# Tuning a minibinder against a DUF1444 protein

The target, a DUF1444 family protein from an unclassified Bradyrhizobium: MVDMSQRDREFCNQALAYLKRALPKDESDPAKIELSLEDSPVLTDLNNGLMAAYLVDAADRYQYVQNGHLARADLTQAELHRLGVANLLALFEQRSLRIEAFGNCFAVLCGGDFEASALLIDTFWDEGLADLAPNGFIAAVPCRDILAFCDAANPSGLQELRQLIERARNADHPISSALYRRSAAAWELYLD

The starting binder, 63 residues long: MKFYFLPTKDDLLKFGIAKEIIPKKKYSNEDYAELLRLYFKGKKEGKSIEELDEIAIDWFKSK

Predicted complex (target, then binder):
Amino acid sequence: MVDMSQRDREFCNQALAYLKRALPKDESDPAKIELSLEDSPVLTDLNNGLMAAYLVDAADRYQYVQNGHLARADLTQAELHRLGVANLLALFEQRSLRIEAFGNCFAVLCGGDFEASALLIDTFWDEGLADLAPNGFIAAVPCRDILAFCDAANPSGLQELRQLIERARNADHPISSALYRRSAAAWELYLD
Amino acid sequence: MKFYFLPTKDDLLKFGIAKEIIPKKKYSNEDYAELLRLYFKGKKEGKSIEELDEIAIDWFKSK
Repeated sequence: MVDMSQRDREFCNQALAYLKRALPKDESDPAKIELSLEDSPVLTDLNNGLMAAYLVDAADRYQYVQNGHLARADLTQAELHRLGVANLLALFEQRSLRIEAFGNCFAVLCGGDFEASALLIDTFWDEGLADLAPNGFIAAVPCRDILAFCDAANPSGLQELRQLIERARNADHPISSALYRRSAAAWELYLD
Repeated sequence: MKFYFLPTKDDLLKFGIAKEIIPKKKYSNEDYAELLRLYFKGKKEGKSIEELDEIAIDWFKSK
């Protein structure tokens, strides 16, 4: 017996929250793909040039959770986000995520697919790692396998983050060349 | 409402094309769009994952 609602809910329940760059708006480029709302990925705008998407890992490929999956699963976007962050946190625990110092900075290391996505785990920044940046966090997420951060009052750390961004400019899975500051339980663009 | 994007190599993987099928070579956004349109058409027609993978393999060979 197959229940489509149950199948879509099981699909969505596996989702991992994933950090991506915000999509460009309103271009007349003939290469643009047009998707219906149903076929479009579920995206959460972080209002800083980044977004969260939701991926199911199928070993040899990924699959976006699309709005059609979510609607048939009878899940809200907020519920999907919470589930995606919880699943990501569980993945990091299973894979023994490490925070390693380098120079005046720290880096997240956990298998190479979701390091940048750790930006989405609010309890990391507001609770678990807070002692590493007593003056607040500055973070860089140049590509999917790099999240690095330092204390905001550390000018050598900031310089090292910018050097890391430059070294990563040709990465296979780029995200952002900007720096981000943790403020009021959110990430904001950091403009010197 | 409709959703627009300029596809990248990364989008191929996240729309479900297998890692081993996607060459390291970089193609134009128009190329990735052409492939994704064929891929989405195949999905709408009910093609199996094996048939969809063959569409992608054949497309890359033609380029």

The binder's strand pairs with the target's backbone at I33 and L35, beside a hydrophobic patch that includes P41 and L43. Its first helix meets target Y18, Y64 and H173, its second covers target A31 and I33, and its third reaches target R61.

All structures and outcomes here are computed predictions, unverified by measurement. Each variant modifies the best design so far, and its changes carry forward only if predicted binding improves.

## Variant 1

The changes are F to Y at position 3, P to A at position 7 and A to P at position 18. The bottom line is better predicted binding, so all three stay.

Binder Y3 keeps its backbone hydrogen bond to target L35, but its packing moves from the hydrophobic patch to target L37. Binder A7 trades contact with target I33 for a backbone hydrogen bond to A31, plausibly because alanine has the amide hydrogen that proline lacks. Position 18 only grazes the target.

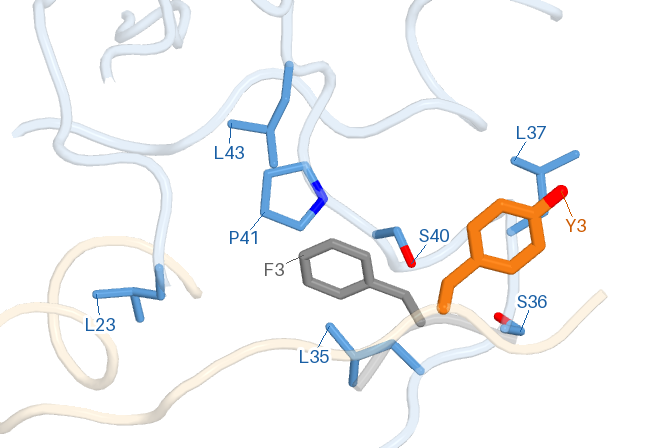
F to Y at position 3 near target L35, L37 and P41, with the old side chain gray, the new one orange and target residues blue. In every panel, a dashed line is a polar contact in that particular model; the text follows the consensus of the predictions, so the two can differ.

## Variant 2

With L to Q at position 13, K to M at position 19 and E to L at position 30, the binder is predicted to associate less readily.

Binder Q13 settles against target R61, M19 remains peripheral, and L30 touches target P30 as the glutamate did. Binder L6 loses target L23, but the contacts offer no clear explanation.

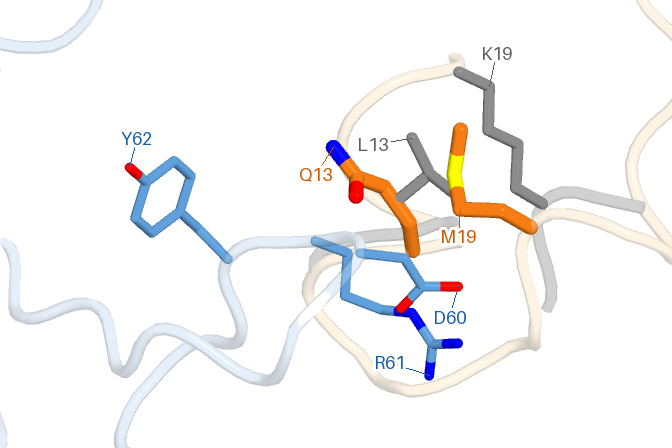
L to Q at position 13 and K to M at position 19, near target D60, R61 and Y62.

## Variant 3

With D to N at position 11, A to I at position 33 and F to N at position 40 in place, predicted engagement is far worse.

No reliable complex emerges. Previously, binder D11 hydrogen-bonded to target Y64, A33 sat against target A31, and F40 covered target L35 and D39. Crowding at 33 or lost hydrophobic cover at 40 could be responsible.

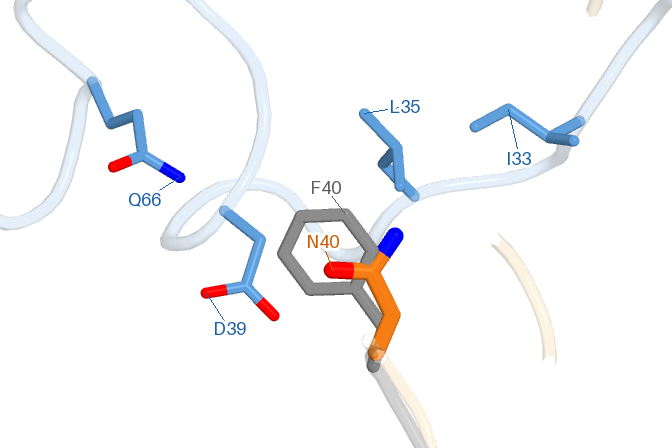
F to N at position 40, overlaid on the earlier pose near target I33, L35 and D39.

## Variant 4

Changing K to F at position 2, N to A at position 29 and L to R at position 36 gives a variant expected to bind far less tightly.

Its placement is uncertain. Binder K2 had rested on target E34, and L36 on target I33. Putting a charged arginine against that isoleucine is one plausible cost.

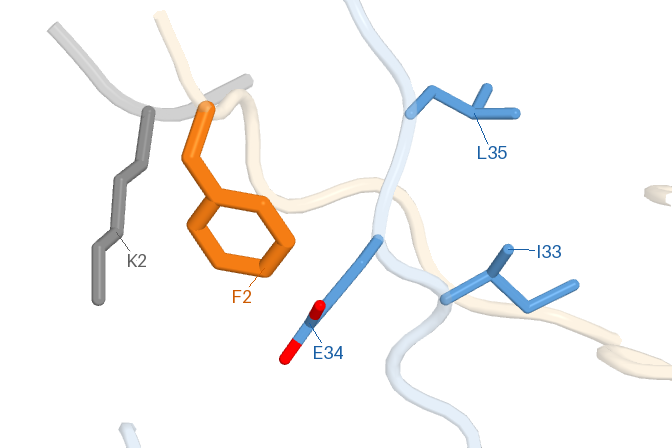
K to F at position 2, near target I33, E34 and L35.

## Variant 5

With Y to F at position 3, Y to F at position 4 and K to Q at position 19, the modelled binder holds the target less firmly.

Binder F4 retains the tyrosine's contacts with target K32 and E34, and Q19 hardly reaches the target. Binder F3 leaves target L37 for L35 and S40, which suggests, without isolating it, a preference for tyrosine there.

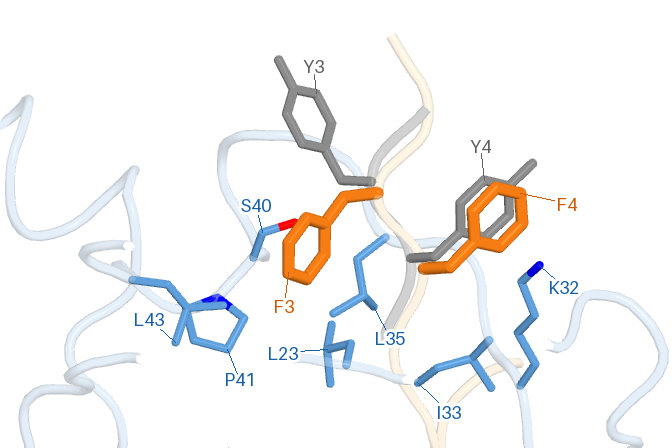
Y to F at positions 3 and 4, near target K32, L35 and S40.

## Variant 6

The variant with F to Y at position 5, L to A at position 36 and F to M at position 40 is predicted to bind worse.

The pose shifts. Binder F5 had contacted target I33, L35, P41 and Y64, whereas Y5 lies against target P24, D29 and K32, perhaps because its hydroxyl is costly to bury. Binder A36 nearly loses target I33, M40 loses target L35, and the strand's backbone bonds to both disappear.

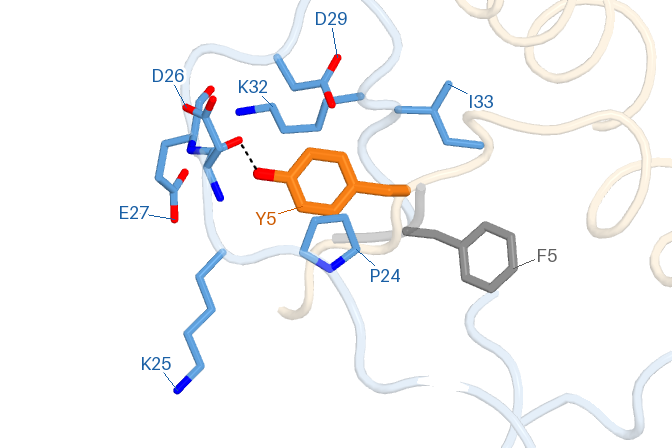
F to Y at position 5, near target P24, D29 and K32.

## Variant 7

Here the changes are L to K at position 6, D to Q at position 11 and K to P at position 19. The verdict is far poorer predicted binding.

There is no trustworthy pose to inspect. Binder L6's packing against target L23, D29, A31 and K32 may be disturbed, as may binder D11's hydrogen bond to target Y64. Proline could also strain the loop.

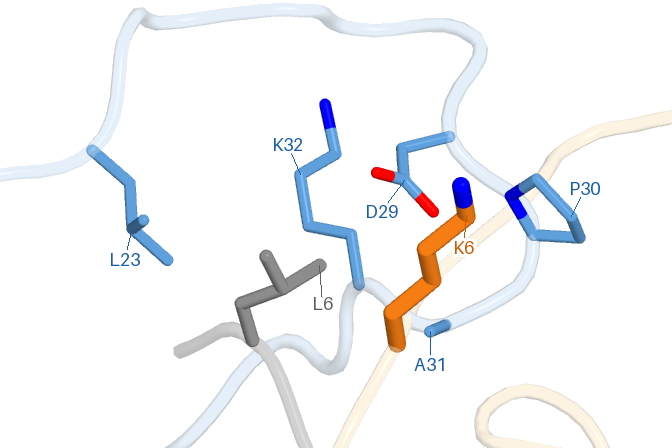
L to K at position 6, overlaid on the earlier pose near target L23, D29 and K32.

## Variant 8

With L to P at position 6 and D to E at position 11, the binder is predicted to associate more readily. Both changes carry forward.

Binder E11 keeps the hydrogen bond to target Y64 and adds a salt bridge to target K20, probably helped by glutamate's longer reach. Binder P6 swaps leucine's broader contacts for target P24 and may stiffen the strand. Either change could drive the gain.

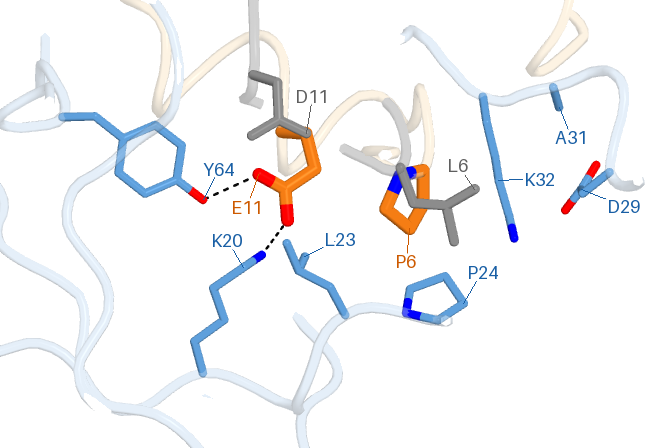
L to P at position 6 and D to E at position 11, near target K20, P24 and Y64.

## Variant 9

With Y to R at position 4, F to E at position 5 and P to F at position 18 in place, computed engagement is far worse.

The binder finds no convincing placement. Its F5 had nestled among target L23, L35, P41 and L43, an unwelcoming setting for a carboxylate. Disturbing binder Y4's packing or P18's contact with target R61 may also contribute.

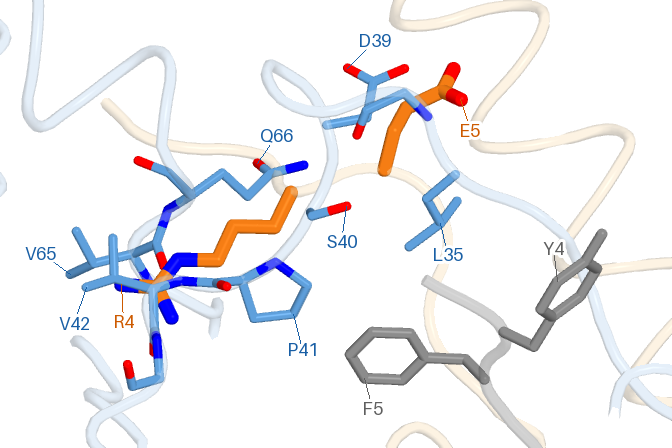
Y to R at position 4 and F to E at position 5, overlaid on the earlier pose near target L35, P41 and L43.

## Variant 10

Changing Y to W at position 3 and D to P at position 53 is expected to loosen binding.

Binder W3 moves to target L23, K25 and M51, giving up the backbone bond to L35. Binder P53 loses the salt bridge to target R61 and may distort its own helix.

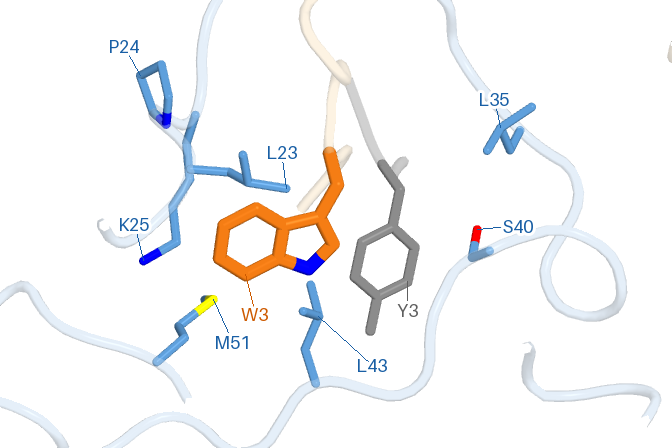
Y to W at position 3, near target L23, K25 and M51.

## Variant 11

With Y to Q at position 3, F to W at position 5 and P to I at position 6, the modelled binder holds on about as firmly. The changes are not kept.

Binder Q3 preserves the backbone bond but loses packing against target L37 and S40. Binder W5 keeps the hydrophobic patch and adds packing with target K20 and I33, while I6 also spreads its contacts. Gains and losses may cancel.

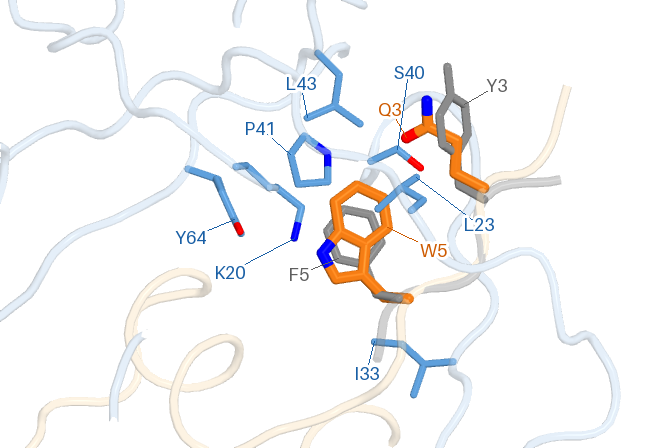
F to W at position 5 and Y to Q at position 3, near target K20, L23, I33 and P41.

## Variant 12

The variant with K to A at position 14, N to K at position 29 and I to E at position 49 is predicted to bind far worse.

Binder A14 keeps its backbone bond to target Y64 but loses target Y18 and L55. Binder K29 still touches target A31. Binder E49 gives up isoleucine's packing against target R61 and, despite the opposite charges, forms no lasting salt bridge.

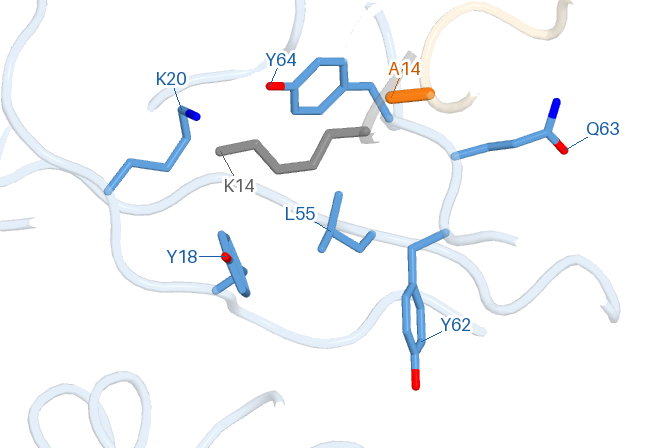
K to A at position 14, near target Y18, L55 and Y64.

## Variant 13

The changes are F to L at position 5 and R to Y at position 37. The upshot is much poorer predicted binding.

No dependable complex forms. Leucine may underfill the patch that binder F5 occupied, and tyrosine may not reproduce binder R37's hydrogen bond to the backbone of target K32.

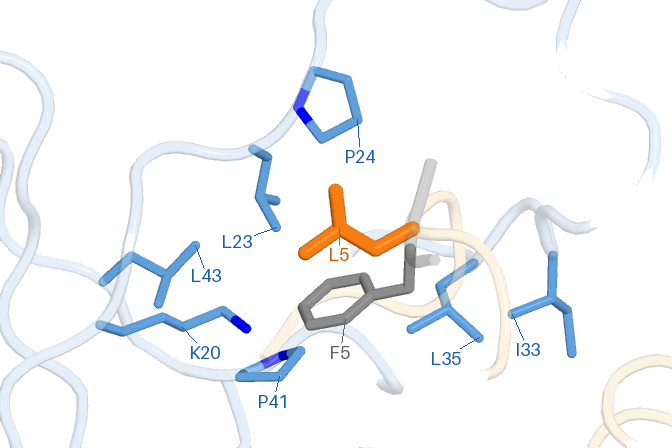
F to L at position 5, overlaid on the earlier pose near target L23, L35 and L43.

## Variant 14

With P to I at position 18 and E to K at position 30, the binder is predicted to associate far less readily.

The pose is unresolved. Binder P18 had touched target R61, and E30 target P30, contacts too modest to explain the drop. Altered loop shape or the charge reversal might matter.

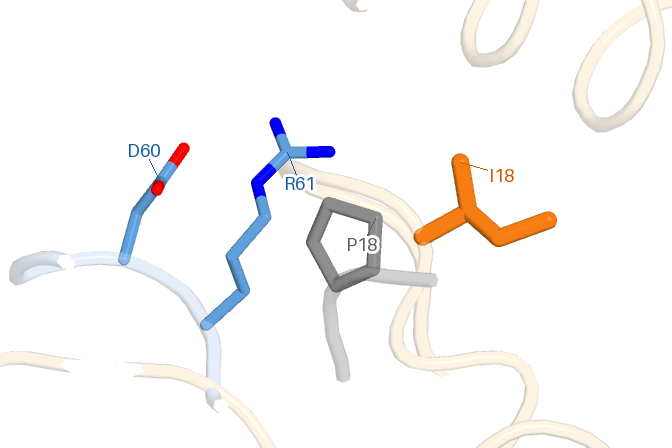
P to I at position 18, overlaid on the earlier pose near target D60 and R61.

## Variant 15

With K to G at position 14, N to P at position 29 and K to E at position 61 in place, predicted engagement is better. All three are kept.

Binder G14 retains the backbone bond to target Y64 while shedding lysine's packing and its likely repulsion from target K20. Binder P29 still meets target A31, and E61 makes no stable contact. No single change can claim the gain, but losing the lysine now seems an insufficient explanation for variant 12.

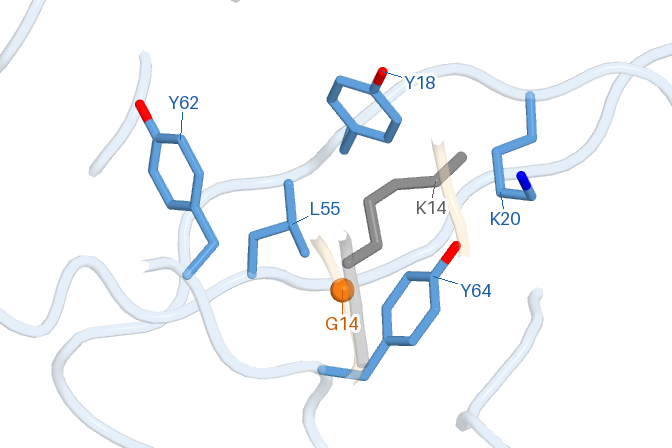
K to G at position 14, near target Y18, K20 and Y64.

## What this target wants

Variant 15, which inherits the changes from variants 1 and 8, is the best overall and is predicted to bind far better than the start: MKYYFPATKDELLGFGIPKEIIPKKKYSPEDYAELLRLYFKGKKEGKSIEELDEIAIDWFESK

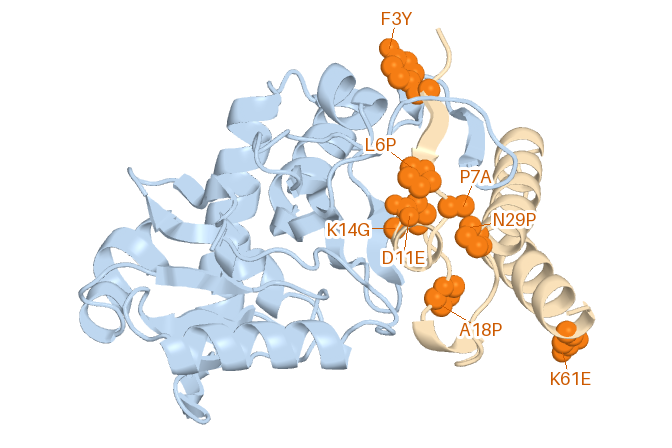
The final complex, with the target pale blue, the binder pale orange and side chains that differ from the start as orange spheres.

The predictions favor a binder strand and adjoining loop paired with the backbone of target A31, I33 and L35. They favor tyrosines at binder positions 3 and 4, alanine at 7, and phenylalanine, or possibly tryptophan, at 5 to fill the hydrophobic patch. Binder L36 and F40 add hydrophobic cover, while R37 hydrogen-bonds to the target's backbone.

Elsewhere, they favor acidic residues at binder positions 10 and 11 facing target K20, glycine at 14 against target Y64, and binder P18, I49 and D53 around target R61.

Because the changes came in groups, the warnings are inferences: avoid charged or smaller side chains at position 5, polar replacements at 36, 40 and 49, and changes that break the strand pairing.